# A minibinder against a leotiomyceta sulfurtransferase

Target, a sulfurtransferase from leotiomyceta: MTESPDPNRIIIDVRESPELSQTGHIPGAQHIPIQSSPDFAFLPAPEFESRFGFPKPTKDQEVIFYCKAGVRSRAAAKLAIQAGDFGGRVGEFPGSWIEWEGKGGKADRPG

Starting binder: SPEEEEDDFEDLIEFARDAAKNSPSARKALKRVEKEIKKDPEARKKAKVTKKPVELGGGEPPPVRYYSGANYKKYVLLIIKVLLNQ

Modelled complex:
Amino acid sequence: MTESPDPNRIIIDVRESPELSQTGHIPGAQHIPIQSSPDFAFLPAPEFESRFGFPKPTKDQEVIFYCKAGVRSRAAAKLAIQAGDFGGRVGEFPGSWIEWEGKGGKADRPG
Amino acid sequence: SPEEEEDDFEDLIEFARDAAKNSPSARKALKRVEKEIKKDPEARKKAKVTKKPVELGGGEPPPVRYYSGANYKKYVLLIIKVLLNQ
Repeated sequence: MTESPDPNRIIIDVRESPELSQTGHIPGAQHIPIQSSPDFAFLPAPEFESRFGFPKPTKDQEVIFYCKAGVRSRAAAKLAIQAGDFGGRVGEFPGSWIEWEGKGGKADRPG
Repeated sequence: SPEEEEDDFEDLIEFARDAAKNSPSARKALKRVEKEIKKDPEARKKAKVTKKPVELGGGEPPPVRYYSGANYKKYVLLIIKVLLNQ
């Protein structure tokens, strides 16, 4: 019996830092402030890790972006696809934080 | 039909306009990029979008939209340059 590994799914919050401080984020999500770092998907892997504190997603990993309302996360997904080497499968959660919070989703806070 | 198509640049341009809202020079530069995109048939290719419910841990699994396709990195890099230079 084999199971799909969930550790290969990276959830990325692309809101700016003050927004995460105010609301928290989806448990386990990584953070790329997209308005401050619109070049994130085009950075070489060492620079990416230095800037964001986690390894640049590889082709073995699925990436799901979210933001507040789904606009920035769709842009993030489009940027990642165009880079060509940012993750394997790339998607976004259209309802984003508003849907997560509205459905009673758990919030983790930075720190 | 189960697959959807989206204009790849609509979301990126909307994001870029908002990101540049306090920079008149960046907004002007973005308008030039938009005009170039409209003239280029390759830039108007659409991405394929599929929806799939994904367990994220907050109750009922929400739909996730997965994207594939597109080959127009030139304009993406121009937009990024405008945003970084504002």

All structures and binding effects here are model predictions, not experimental findings.

## The helices and the third strand

Step 1. The mutation p.Leu12Asn leaves a far weaker predicted binder than the reference, the best design so far. Leu12, in the binder's first helix, rests against target Ala75 and Leu79. With asparagine, the model finds no reliable binding arrangement, probably because a polar amide suits this hydrophobic patch poorly.

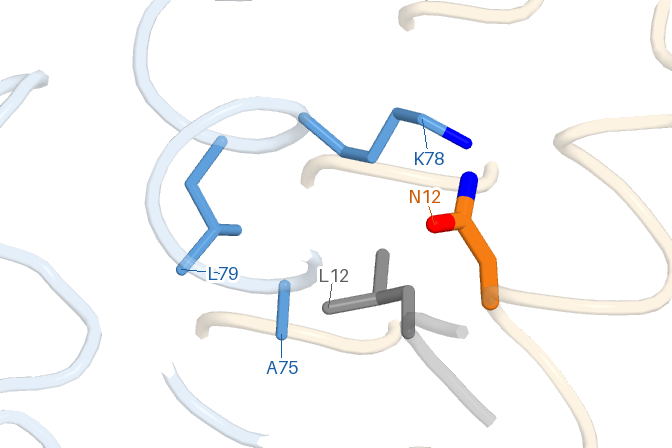
Close-up of p.Leu12Asn overlaid on the reference pose, with the old side chain gray, the new one orange, and target Ala75, Lys78 and Leu79 blue. Throughout, dashed lines are the polar contacts of just the one model drawn; only those that persist from model to model count as bonds in the text.

Step 2. The computed verdict on p.Ile80Gln is greatly reduced binding. Ile80, in the binder's third helix, touches target Pro38, Asp39, Phe42 and Leu79. Glutamine keeps only Asp39 and Phe42, and binder Lys73 also loses Phe42. This largely nonpolar site appears to prefer a hydrocarbon side chain.

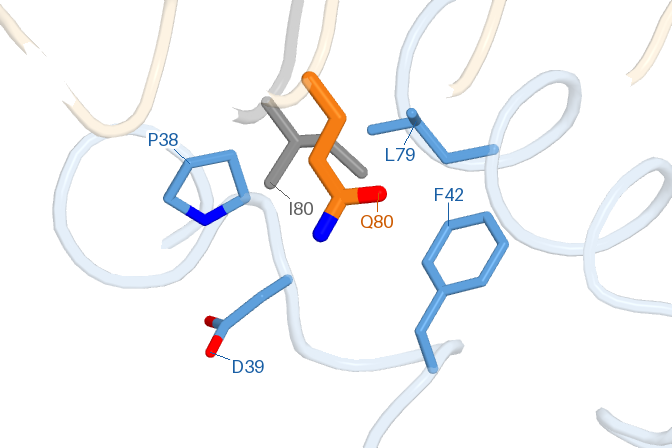
Position of p.Ile80Gln among target Pro38, Asp39, Phe42 and Leu79.

Step 3. If the binder is given p.Tyr66Asn, it is predicted to bind much worse. Tyr66, on its third strand, hydrogen-bonds to target Glu62 and lies against Arg89 and Gly91. Asparagine may be too short to cover this surface, although the variant's placement is too uncertain to tell.

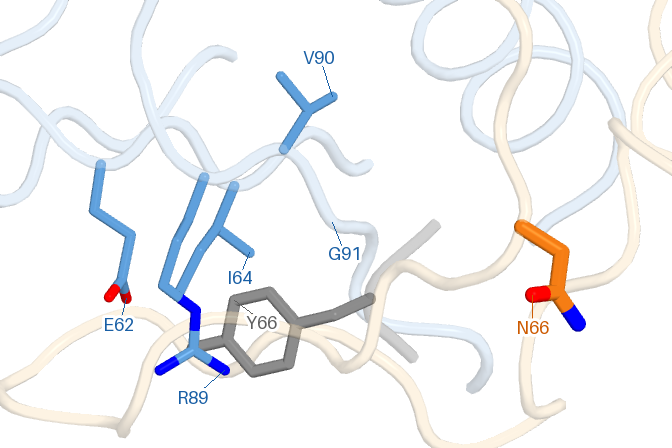
Overlay of p.Tyr66Asn on the reference pose, near target Glu62, Arg89 and Gly91.

Step 4. Computationally, the binder carrying p.Asp18Asn and p.Tyr72Leu binds far less favorably than the reference. Binder Asp18, in the first helix, hydrogen-bonds to target Gln35, while the loop residue Tyr72 meets target Gln82 through packing and a backbone hydrogen bond. The variant cannot be placed reliably, and either mutation could be responsible.

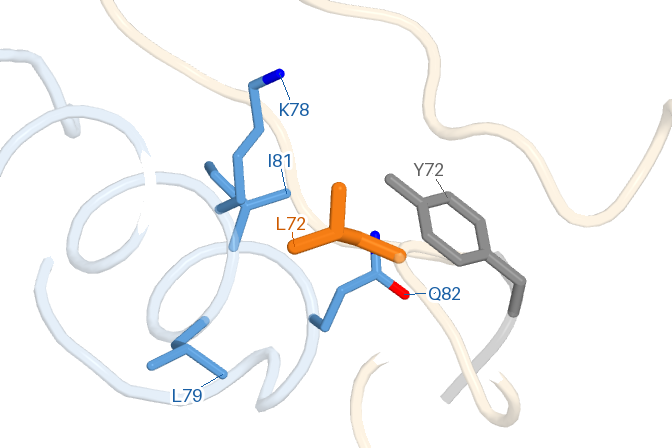
Overlay of p.Tyr72Leu on the reference pose, near target Ile81 and Gln82.

Step 5. Following p.Tyr66Arg, predicted binding is much weaker. The hydrogen bond to target Glu62 and the packing on Gly91 disappear. The new positive charge sits close to target Arg89, making repulsion a plausible cause.

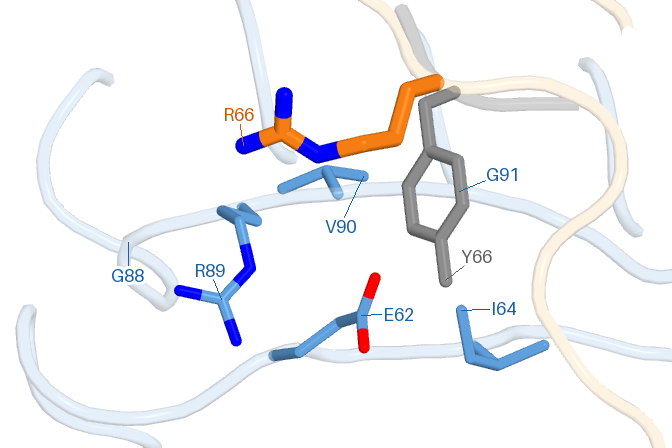
Position of p.Tyr66Arg beside target Glu62, Arg89 and Gly91.

## The second and third strands

Step 6. The mutation p.Ala47Met yields a stronger predicted binder, which becomes the reference. Ala47, on the binder's second strand, has no consistent target contact, whereas methionine reaches target Lys78 and Ile81. Its long, flexible side chain probably adds buried nonpolar surface against the isoleucine and the hydrocarbon stem of the lysine.

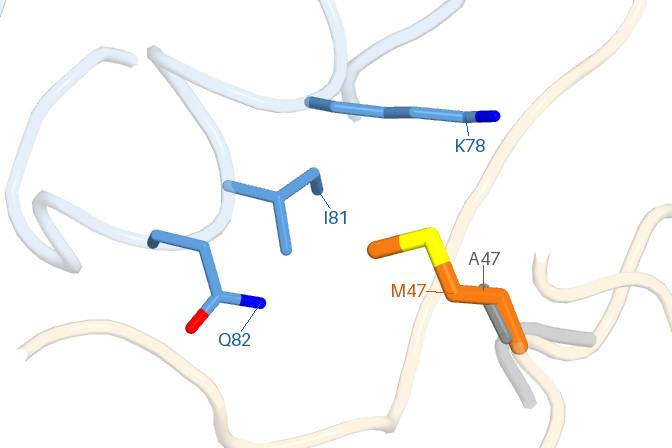
Position of p.Ala47Met beside target Lys78, Ile81 and Gln82.

Step 7. The computed verdict on p.Gly57Pro with p.Tyr66Phe is reduced binding. Binder loop residue 57 trades a glancing contact with target Trp100 for packing on Pro27. Phe66 adds contacts with target Ile64 and Val90 but lacks the hydroxyl for bonding to Glu62. That loss or a stiffer loop could outweigh the added packing.

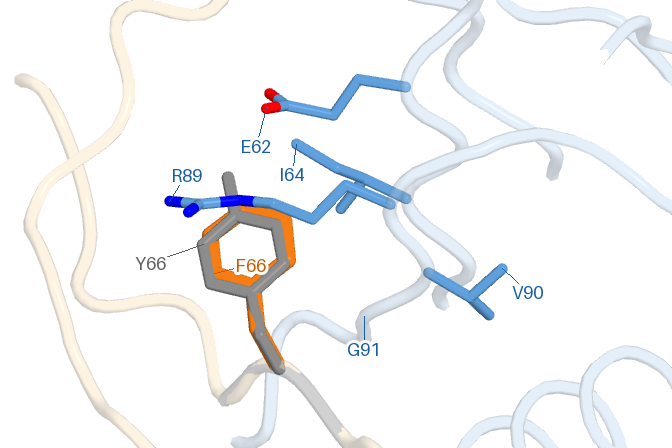
Position of p.Tyr66Phe among target Glu62, Ile64, Arg89, Val90 and Gly91.

## The helical face

Step 8. Given p.Phe15Tyr and p.Leu83Ile, the binder is expected to bind much worse. Phe15, in its first helix, contacts target Ile34, Gln35 and Ala75, but tyrosine retains only Gln35. Binder Asp11 also stops packing on target Arg74. In the third helix, Ile83 preserves leucine's contact with target Pro38. Suspicion therefore falls on a hydroxyl entering a nonpolar site, though neither mutation is tested alone.

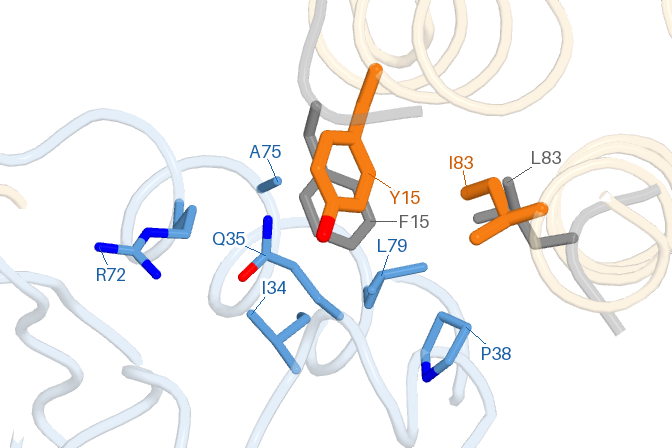
Positions of p.Phe15Tyr and p.Leu83Ile near target Ile34, Gln35, Pro38 and Ala75.

Step 9. Computationally, the binder carrying p.Leu77Phe and p.Leu83Lys compares very unfavorably with the reference. Both positions lie in its third helix. Phe77 still touches target Phe42, and Lys83 keeps target Pro38 while adding Gln35, but binder Leu84 loses target Asp39. These modest shifts do not explain so large a decline. Extra bulk or a partly buried charge may contribute.

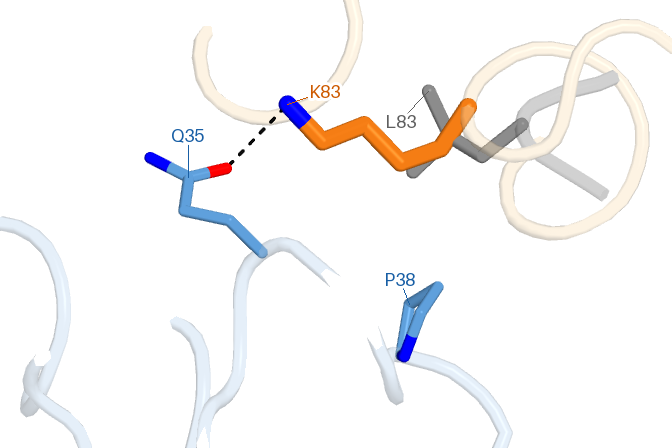
Position of p.Leu83Lys beside target Gln35 and Pro38.

## The loops and strands near the target's aromatic patch

Step 10. Following p.Leu56Met and p.Ala70Leu, both in binder loops, predicted binding is weaker. Met56 keeps leucine's contacts with target Ile11 and Phe93 and adds Trp100, while residue 70 only grazes target Gln82 before and after. The contacts leave the decline unexplained.

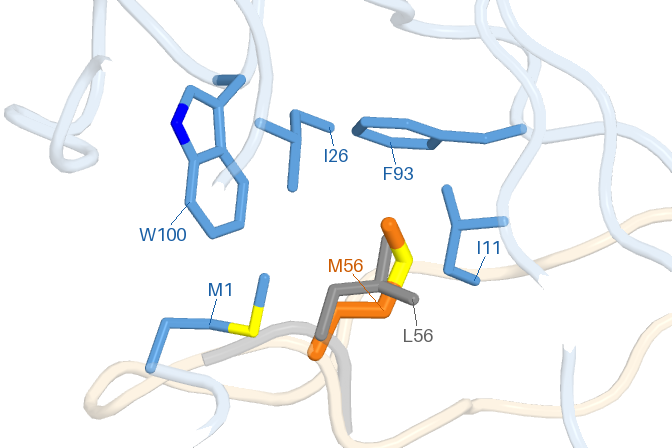
Position of p.Leu56Met among target Ile11, Phe93 and Trp100.

Step 11. The pair p.Val64His and p.Arg65Tyr, on the third strand, leaves a weaker predicted binder. His64 keeps valine's contact with target Ile64 but loses Gly91. Tyr65 preserves the backbone hydrogen bond to target Glu92 and the contact with Pro94, but no longer packs on Glu92. Binder Val54 and Tyr66 also lose contacts with target Arg9 and Gly91, respectively. Two rings may fit poorly where the strands pair.

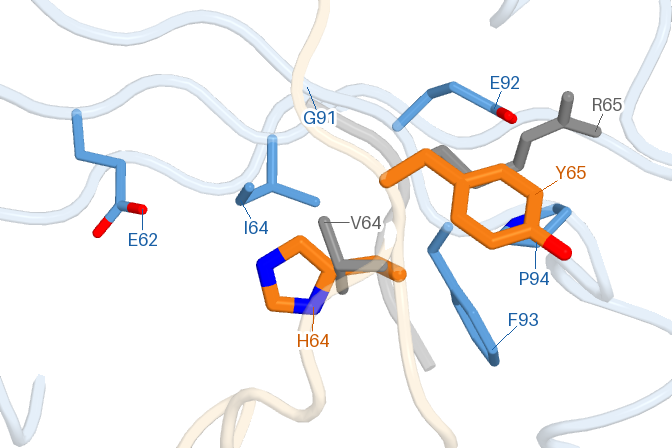
Positions of p.Val64His and p.Arg65Tyr along target Ile64, Gly91, Glu92 and Pro94.

Step 12. The computed verdict on p.Asp8Ala with p.Pro62Val is improved binding, and both enter the reference. Binder loop residue 8 remains marginal to the interface. On the third strand, Val62 touches target Trp100 as well as the Phe93 that proline contacts. Binder Leu56 gains target Ile26 and Ile64, and binder Glu6 forms a salt bridge with target Arg74. Valine suits strands and may consolidate the hydrophobic cluster, but the credit belongs to the pair.

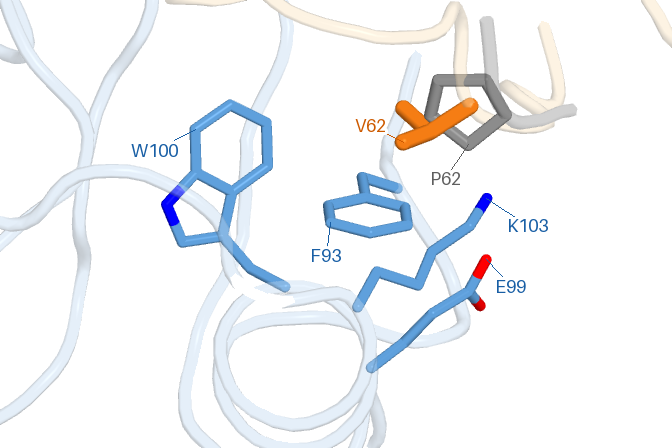
Position of p.Pro62Val beside target Phe93 and Trp100.

## The first helix and the charged edges

Step 13. If the binder is given p.Leu12Ile and p.Glu60Arg, it is predicted to bind better, so both are carried forward. Ile12 stays hydrophobic, unlike the earlier asparagine, and retains target Lys78 and Leu79 while losing Ala75. Binder loop residue 60 has no lasting target contact in either form. Binder Phe9, Asp11 and Leu56 gain packing on target Gln82, Lys78 and Trp100, respectively, while binder Phe15 and Ile80 lose target Arg72 and Leu79. This mixed rearrangement identifies no single cause.

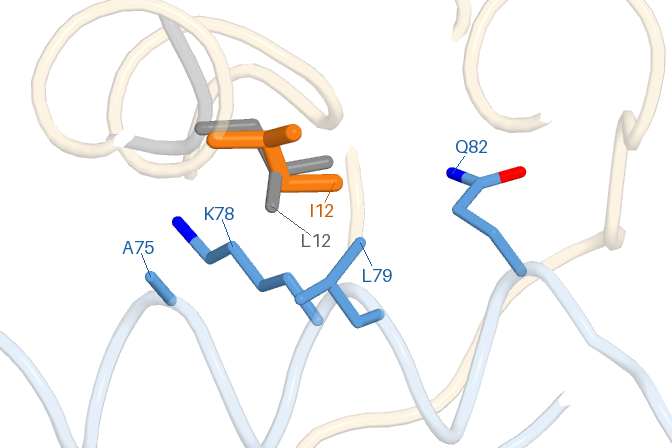
Position of p.Leu12Ile among target Ala75, Lys78, Leu79 and Gln82.

Step 14. Computationally, the binder carrying p.Glu55Arg and p.Tyr66Glu binds comparably to the reference, which stays unchanged. Binder loop residue 55 only brushes the target. Glu66 still packs on target Arg89 but gives up tyrosine's hydrogen bonds to Glu62 and Arg89, and brings a negative charge near Glu62. A new salt bridge from binder Lys52 to target Glu62 may compensate. In this pairing, position 66 can do without a ring.

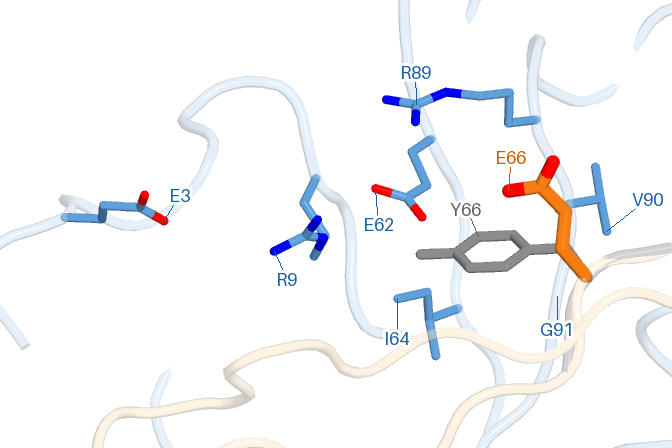
Position of p.Tyr66Glu near target Arg9, Glu62 and Arg89.

Step 15. Following p.Glu6Asp and p.Val64Tyr, predicted binding is far weaker. On the binder's first strand, the shorter Asp6 keeps the salt bridge to target Lys78 but loses Arg74. Tyr64 stays on target Ile64 and adds a hydrogen bond to Glu62, yet binder Leu56 and Val62 lose target Ile26 and Trp100, respectively. The ring may disturb the cluster, though the lost salt bridge could also matter.

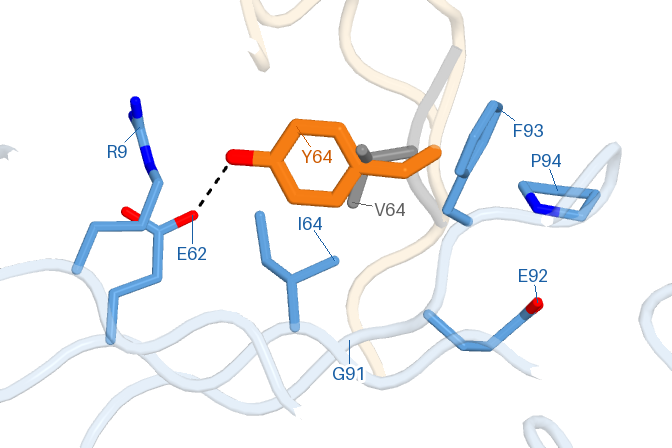
Position of p.Val64Tyr near target Glu62, Ile64 and Phe93.

Step 16. The pair p.Lys52Glu and p.Tyr66Phe leaves a binder predicted to be about as good as the reference, and is not carried forward. On the binder's second strand, Glu52 replaces a like-charge encounter with target Arg89 with a salt bridge. Phe66 spreads onto target Ile64 and Val90 but forfeits both of tyrosine's hydrogen bonds. Gains and losses may cancel.

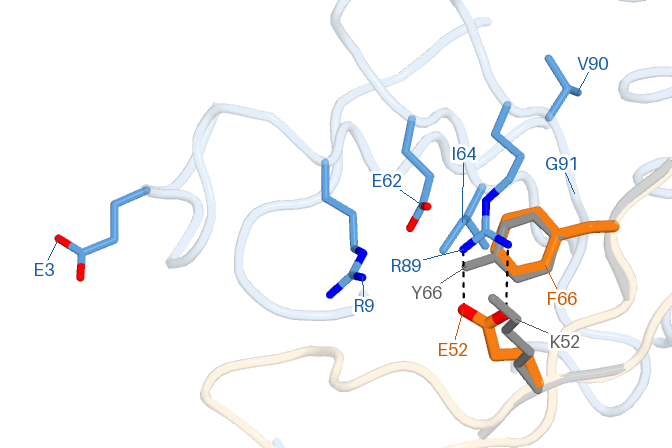
Positions of p.Lys52Glu and p.Tyr66Phe near target Glu62, Ile64, Arg89 and Val90.

## The whole interface

The best design is that of step 13, carrying p.Asp8Ala, p.Leu12Ile, p.Ala47Met, p.Glu60Arg and p.Pro62Val. It is predicted to bind far better than the starting binder, with a confidently modelled interface.

Final binder: SPEEEEDAFEDIIEFARDAAKNSPSARKALKRVEKEIKKDPEARKKMKVTKKPVELGGGRPVPVRYYSGANYKKYVLLIIKVLLNQ

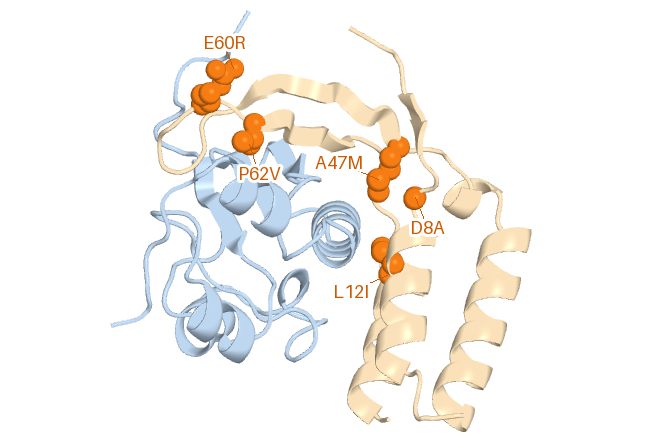
The final complex, with the target pale blue, the binder pale orange, and side chains that differ from the start as orange spheres.

On the target's helical face, the predictions favor nonpolar side chains: binder Ile12 against Leu79, Phe15 against Ile34 and Ala75, Met47 against Lys78 and Ile81, and Ile80 with Leu77, Leu83 and Leu84 around Pro38 and Phe42. Acidic binder residues Glu6 and Asp11 complement target Arg74 and Lys78.

Along the target's strands, the favored design anchors the backbones of binder Arg65 and Tyr67 to target Glu92 and Val90. Binder Leu56 and Val62 cover target Phe93 and Trp100, and the compact binder Val64 rests on target Ile64. Tyrosine suits binder position 66, although phenylalanine and glutamate each match it when paired with a particular second mutation.

The predictions argue most directly against polar amides at binder positions 12 and 80, and against asparagine or arginine at 66. Paired mutations also suggest caution with rings at 64, a hydroxyl at 15, a shorter acid at 6, and changes to the leucines at 77 and 83.